User: My target is a bacterial DUF1569 domain-containing protein, possibly just one domain of it, and my binder is a nanobody.

Target: MKNLFNHTDTSEILDRVEHLKPTARRLWGKMEVAQMLAHCSVTLQMANSEKNLPRTFLGCIFGRMAQKEYFNEKPFAQNVPSDKHLKIADERDFAAEKQRLITYIKKFQTAGENGATKHPHPFFGELTPTTWGVGMHKHLDHHLRQFGV

Starting nanobody: QVQLVESGGGLVQAGDSLTLSCAASGRTISNYAMGWFRQHPGKEREFVASIISSGGSTYYADSVKGRFTISRDDVKNMVYLQMNSLKPEDTAVYYCAAIPIGGPDAPFFPLQYWGQGTQVTVSS

Co-folded model of the target and the binder:
């Protein structure tokens, strides 16, 4: 599986982000491109220990067994509902959000495995640095494909 | 929005068997982990059984292991709980739950959907 700690895999992701244009159209879902960029920045804030959330009750029950369904080679399904707290609904500036996401991706990769958050994932619980790297790559890949890059 | 409706509850004798059904509508359950929970009078809901996907792993609370079996039919959009060798302590309201797991974002802030519950009463 590709991994956001791997230099080649990160360079590929960054190149795809650089190819995004403010006029890019989504292939599914409801986000505009700048909102998608902001959304991805939130997940990287969590991975970089800049945003920490408490464990959920259902995470304590389902989280460990659900890791297998998430951290694999199978592409994510489109249009699966998520919590409104991850929704970015306001208008966002494309250039600012693009630069912000690039900064977070580079921060995550440069910090390396030792810099990955030690805080448990709110749903999955404790993750290894490798699992954080795979998860962040897979999440970015999904949303980049959502916008055709 | 997935909506869940439980059925199959009722009054039975200790040692009897009962099958609960959970009918899902609005969305296919193929991207959802499914579970059964129960609530005894005056207590919080407790986990009973879960099934992550069609043909996937199943998990059971220790108190029901070997007696209860969870299954799912993603084509019919149904989840089942086969309850054998019922005991009075199994008396509770049983709830079906769905947790989206197939998408990129659901695990960070998981939504959960619950049915209305169905009463199971096991007399001694």
């Amino acid at each position: 599986m590709k991994n956001l700690f791997n230099h080649t895999d990160t360079s590929e992701i960054l190149d795809r982000v650089e190819h995004l244009k403010p006029t890019a159209r989504r292939l599914w879902g409801k986000m505009e491109v700048a909102q998608m960029l902001a959304h991805c920045s939130v997940t990287l804030q969590m991975a970089n220990s800049e945003k920490n959330l408490p464990r959920t009750f259902l995470g304590c029950i389902f989280g460990r067994m659900a890791q297998k369904e998430y951290f694999n080679e199978k592409p994510f399904a489109q249009n699966v509902p998520s919590d409104k707290h991850l929704k970015i609904a306001d208008e966002r500036d494309f250039a600012a959000e693009k630069q912000r996401l690039i900064t977070y991706i580079k921060k995550f990769q440069t910090a390396g495995e030792n810099g990955a958050t030690k805080h448990p994932h709110p749903f999955f619980g404790e993750l290894t640095p490798t699992t954080w790297g795979v998860g962040m790559h897979k999440h970015l890949d999904h949303h980049l494909r959502q916008f055709g890059v | 929005q997935v909506q869940l409706v439980e059925s199959g509850g009722g009054l039975v004798q200790a040692g009897d068997s009962l099958t609960l059904s959970c009918a899902a509508s609005g969305r296919t359950i193929s991207n959802y982990a499914m579970g059964w929970f129960r609530q005894h009078p005056g207590k919080e809901r407790e986990f009973v059984a879960s099934i992550i996907s069609s043909g996937g792993s199943t998990y059971y609370a220790d108190s029901v292991k070997g007696r209860f079996t969870i299954s799912r039919d993603d084509v019919k959009n149904m989840v089942y709980l086969q309850m054998n060798s019922l005991k009075p302590e199994d008396t509770a309201v049983y709830y079906c739950a769905a947790i989206p797991i197939g998408g990129p974002d659901a695990p960070f802030f998981p939504l959960q959907y619950w049915g209305q519950g169905t009463q199971v009463t096991v007399s001694s």

What is the site like?

Model: It spans helices and loops, with hydrophobic target residues such as Leu58, Phe62, Met65 and Phe123 alongside polar His39, Asp83 and His139. The nanobody engages it mainly through CDR3, helped by CDR1, CDR2 and the framework. Numbering is sequential along each chain, with no antibody scheme. All structures and effects on binding here are computed, not measured.

User: What does S50N+P110D do?

Model: This variant ranks far higher and becomes the parent sequence. In CDR2, Asn50 keeps serine's contact with target Phe62 and also reaches Met65. In CDR3, Asp110 gives up proline's packing against target Phe123 and only grazes Thr56. Binder Ile101 picks up Phe123, while binder Phe109 loses its contacts. The loop seems to resettle, but neither mutation can take sole credit.

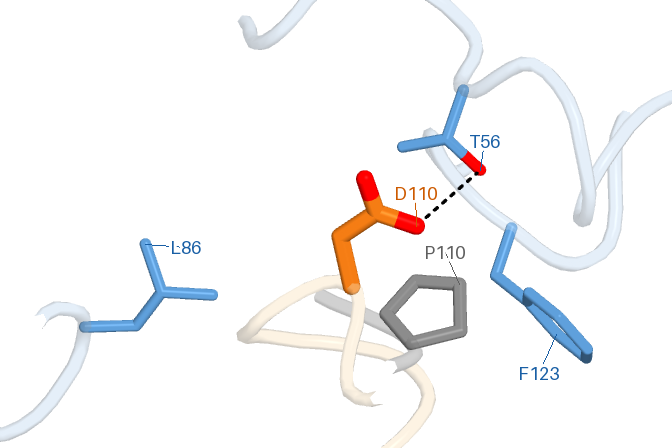
P110D, with the old side chain gray, the new one orange, and target Thr56, Leu86 and Phe123 blue. In every panel, a dashed line is a polar contact in that particular model; some don't hold up in repeat predictions, and the text doesn't count them.

User: And D110P+L111T?

Model: Predicted binding is greatly reduced. Binder Pro110 returns to target Phe123, Ile101 loses it, and Phe109 regains its old contacts. Binder Thr111 trades leucine's packing on target Asp83 for a hydrogen bond to the Ser82 backbone. Since Asn50 remains, this suggests that Asp110 matters, although the second mutation clouds the comparison.

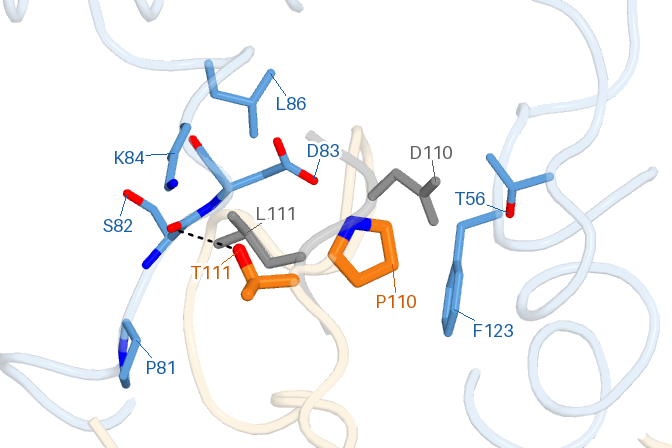
D110P+L111T near target Thr56, Ser82, Asp83 and Phe123.

User: How about G102R+L111Y?

Model: It ranks lower. Binder Arg102 keeps glycine's backbone hydrogen bond with target Ala77 and adds one to Pro75, but lies against Lys74, where like charges may repel. Binder Tyr111 keeps target Asp83 and adds a bond to the Ser82 backbone, while Ile101 loses target Phe123.

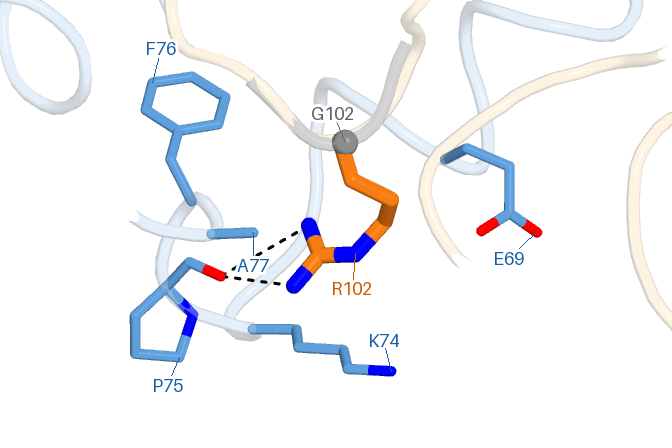
G102R beside target Lys74, Pro75 and Ala77.

User: What happens with G103V+F108Q?

Model: The variant is inferior by the score. In CDR3, Val103 rests against target Val80, which glycine only brushes. Gln108 contacts target Leu86, replacing a ring loosely near Met46, Leu53 and His121. Binder Ile99 and Ile101 lose target Leu58 and Phe123 respectively, so weaker hydrophobic packing may be the cost.

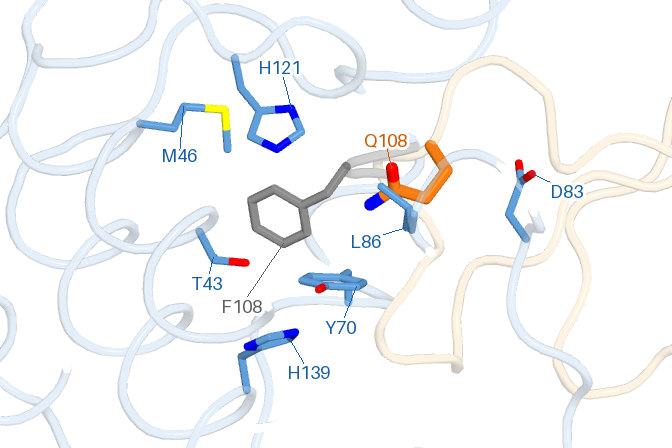
F108Q among target Met46, Leu86 and His121.

User: What about A106V+F109R+L111T?

Model: Predicted binding is improved, making this the parent sequence. Binder Ala106 has no stable contact, whereas valine nestles against target Tyr70, Phe123 and Phe124, an aromatic patch that suits a branched hydrophobe. Arg109, replacing a disengaged phenylalanine, lies against target His85 and bonds through its backbone to Asp83. Thr111 loses leucine's contact there. Binder Phe108 also bonds to target Asp83, and Asp110 to the Phe57 backbone. The credit belongs to the set.

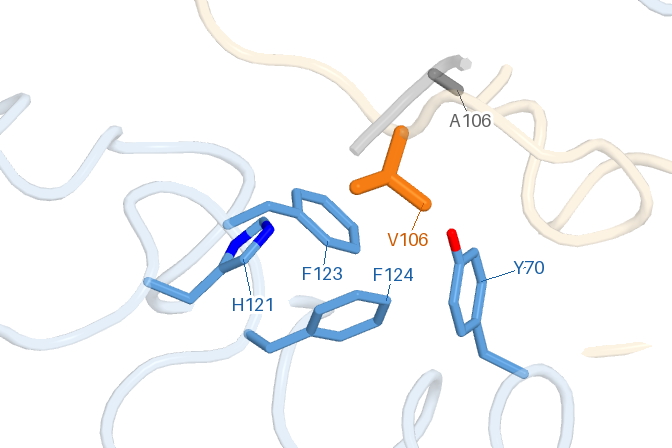
A106V with target Tyr70, Phe123 and Phe124.

User: How does I101P+R109V fare?

Model: It ranks far lower, and no reliable complex is predicted. In the parent sequence, binder Ile101 contacts target Glu69, and Arg109 engages Asp83 and His85. Proline may distort CDR3, or valine may be too short and nonpolar for that surface.

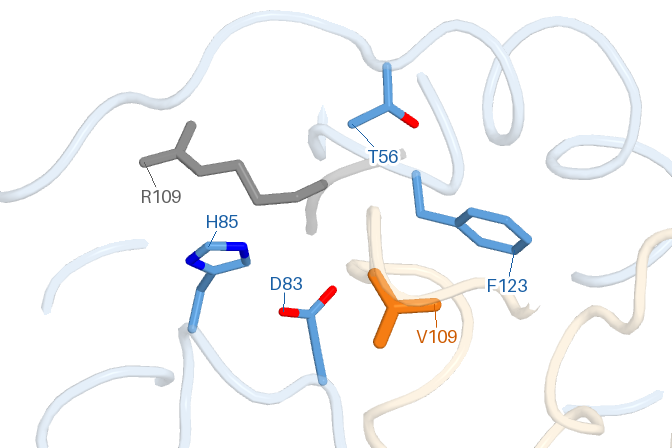
R109V laid onto the parent sequence's pose, near target Asp83 and His85.

User: And I99P+P107Y?

Model: Predicted binding is sharply reduced, and the nanobody's placement becomes uncertain. Binder Ile99 normally bridges target Leu58, Phe62 and Phe123, while Pro107 also meets Phe123. Moving a proline's rigidity from one position to another could reshape CDR3 over this hydrophobic cluster.

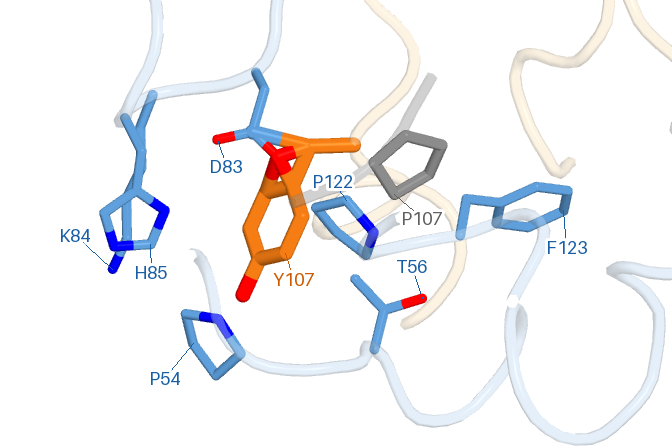
P107Y with target Pro122, Phe123 and His85.

User: What does G103L+D110H give?

Model: A variant far inferior by the score, with no trustworthy pose. In the parent sequence, binder Asp110 hydrogen-bonds to the backbone of target Phe57 and Leu58, a role that suits a small carboxylate and that histidine may not fill. Leucine could also crowd the spot where binder Gly103 skims target Tyr70, Phe76, Ala77 and Val80.

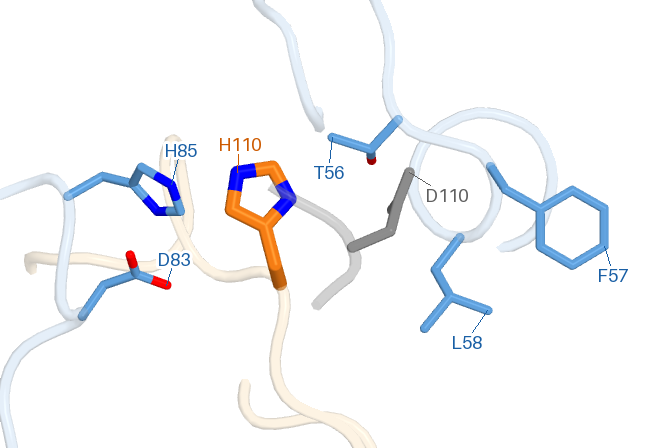
D110H beside target Thr56, Phe57 and Leu58.

User: How about P100N+Y113N?

Model: This ranks lower. Binder Asn100 contacts target Val80 more closely than proline does, but Asn113 loses tyrosine's packing on target Leu58 and its bond to Asp83. Binder Arg109 loses its own bond to Asp83, and Asn31 leaves target Val80. Removing the proline may loosen CDR3, though the two effects cannot be separated.

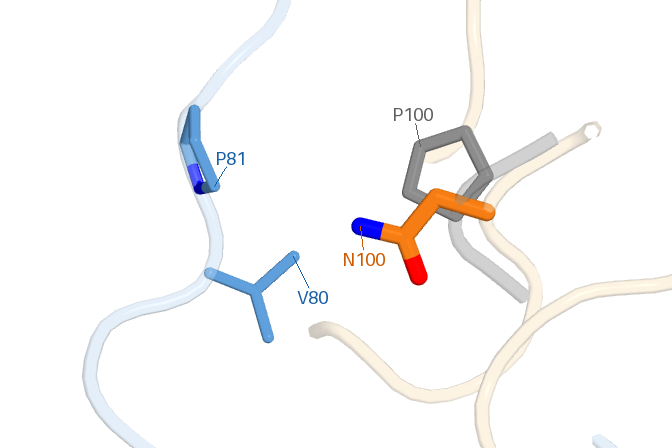
P100N next to target Val80 and Pro81.

User: What about I99V+D110R?

Model: Predicted binding is greatly reduced, with no dependable binding mode. Valine shortens binder Ile99, which reaches target Leu58, Phe62 and Phe123. Arginine reverses the charge of binder Asp110 and cannot accept backbone hydrogen bonds as a carboxylate does. That seems the harsher mutation, but it is not isolated.

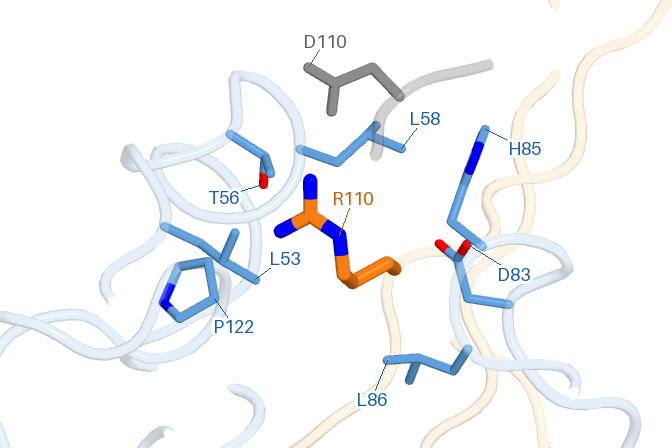
D110R laid onto the parent sequence's pose, near target Thr56, Leu58 and Asp83.

User: And R27Y+N50V?

Model: It ranks far lower. In CDR1, Tyr27 keeps arginine's contact with target Pro81 but loses the bond to the Asn79 backbone. In CDR2, Val50 retains target Phe62 but drops Met65. Binder Ala33, Ile52 and Pro107 lose target Phe62, Met65 and Phe123 respectively, suggesting a poorer fit across the hydrophobic surface.

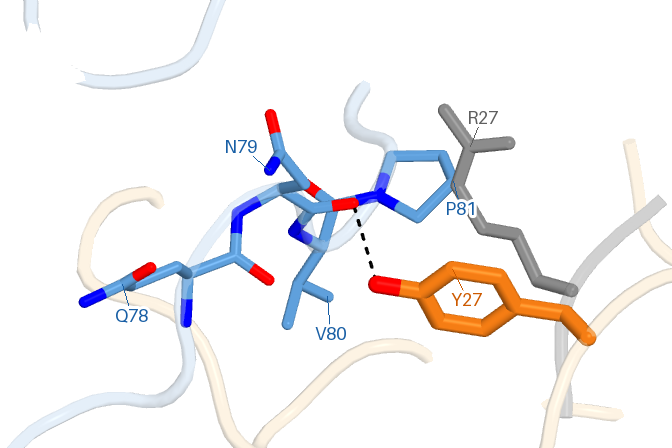
R27Y beside target Asn79, Val80 and Pro81.

User: What happens with G35A+G102P+P107L?

Model: The variant is far inferior by the score, and its position on the target is unresolved. Alanine adds bulk where binder Gly35 lies near target Phe62. Proline lacks a backbone NH and could disrupt binder Gly102's pairing with target Ala77. Leucine removes binder Pro107's ring from target Phe123. Any of these might be responsible.

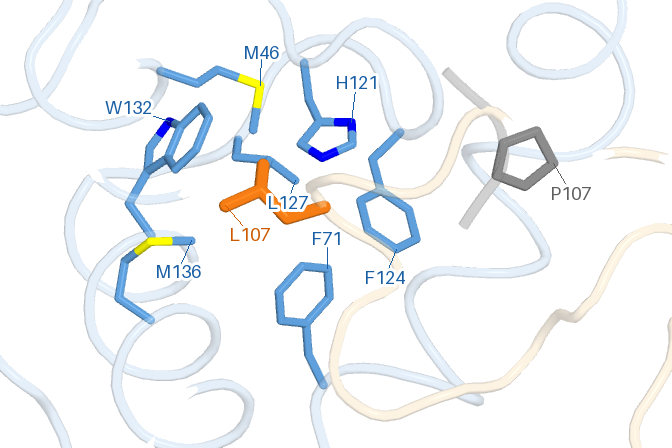
P107L laid onto the parent sequence's pose, near target Met46, His121 and Phe124.

User: How does Y59S+G102Q+F108G fare?

Model: Predicted binding is reduced. Binder Ser59 still touches target Met65, and Gln102 keeps the bond with target Ala77 while adding one to Glu69. Gly108, however, forfeits the ring's packing against target Met46, Leu53, Leu86, His121 and Pro122, plausibly the main cost. Binder Val106 also leaves target Tyr70 and Phe123, and Asp110 approaches the like charge of target Asp83.

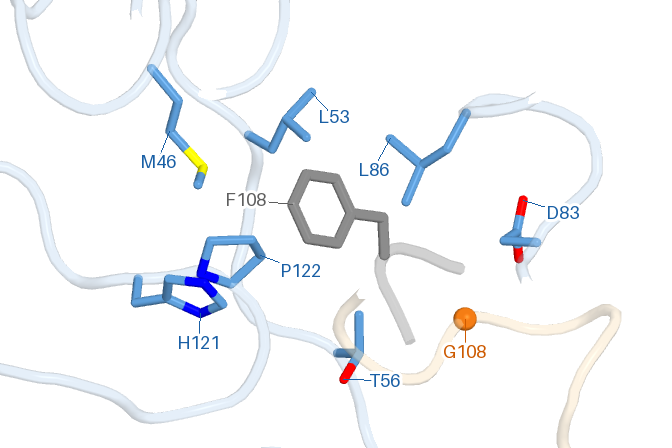
F108G amid target Met46, Leu53, Leu86, His121 and Pro122.

User: What does Y59R+Y113P do?

Model: It ranks higher and becomes the parent sequence. In CDR2, Arg59 keeps tyrosine's contact with target Met65 and adds a hydrogen bond to the Ile61 backbone, fitting for a long side chain with a polar tip. Binder Pro113 loses target Leu58 and Asp83, so tyrosine's contacts there appear dispensable. The gain could come from the new bond, a stiffer CDR3 base, or both.

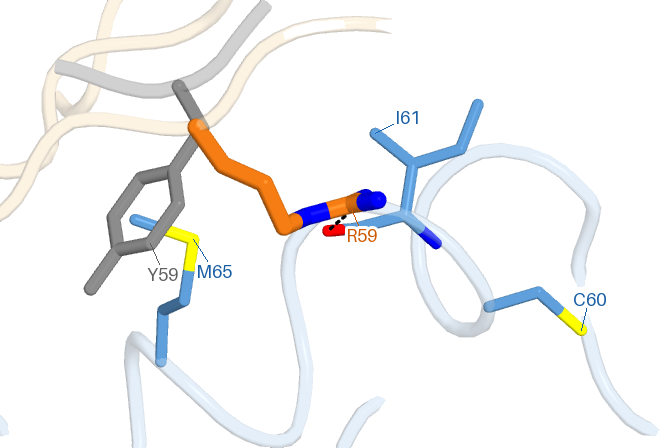
Y59R with target Cys60, Ile61 and Met65.

User: And I99E+P104E+P107L?

Model: Predicted binding is heavily reduced, leaving no credible pose. Glu99 puts a charge where binder isoleucine meets target Leu58, Phe62 and Phe123. Binder Pro104 normally fits against target Phe76 and His142, with a backbone bond to Tyr70, and Pro107 against Phe123. Losing both prolines probably unsettles the loop as well.

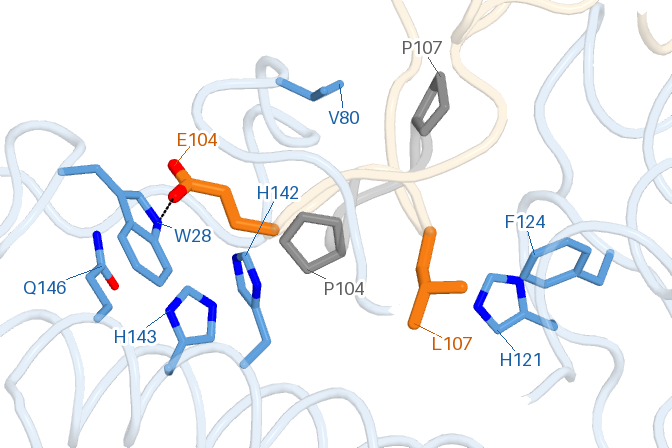
P104E+P107L near target His121, Phe124, His142 and His143.

User: What about I52M+D105R?

Model: This ranks far lower. Binder Met52 keeps target Met65 and Ala66 but loses isoleucine's contact with Glu69. Binder Arg105 bonds to target Ser82 but gives up aspartate's hydrogen bonds to His39 and His139. That histidine pair probably favors a compact acidic partner, although the CDR2 mutation may contribute.

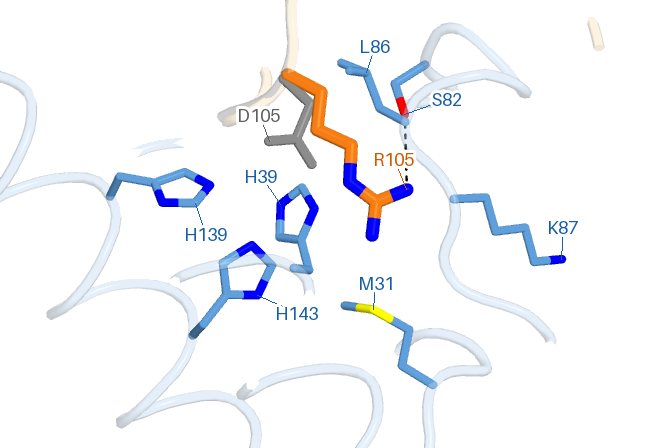
D105R among target His39, Ser82 and His139.

User: Which design comes out on top?

Model: The one carrying S50N+Y59R+A106V+F109R+P110D+L111T+Y113P, which ranks far higher than the start and has a confidently predicted interface.

Final nanobody: QVQLVESGGGLVQAGDSLTLSCAASGRTISNYAMGWFRQHPGKEREFVANIISSGGSTRYADSVKGRFTISRDDVKNMVYLQMNSLKPEDTAVYYCAAIPIGGPDVPFRDTQPWGQGTQVTVSS

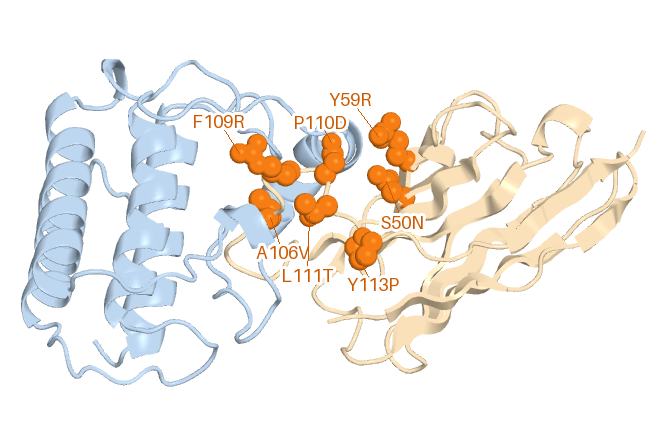
The final complex, with the target pale blue, the binder pale orange, and side chains that differ from the start as orange spheres.

User: So what does this target want from a binder?

Model: The predictions favor a hydrophobic CDR3 with precise polar anchors, though every variant combines mutations, so individual roles are inferred. Binder Ile99, Ile101, Val106 and Pro107 surround target Phe123, Pro104 meets Phe76, and Phe108 supplies a large ring by Met46 and Leu53.

Small acidic side chains suit binder position 105, facing target His39 and His139, and position 110, facing the Phe57 and Leu58 backbone. Binder Asn50 and Arg59 combine packing on target Met65 with bonds to the Ile61 backbone. At the edges, binder Arg27 bonds to target Asn79, and Arg109 lies against His85.

The predictions argue against replacing either aspartate, shrinking or charging the hydrophobic contacts, and placing a positive charge near target Lys74. They also favor keeping binder Gly102 and Gly103 and the prolines at 100, 104 and 107, without adding prolines at 99, 101, 102 or 110.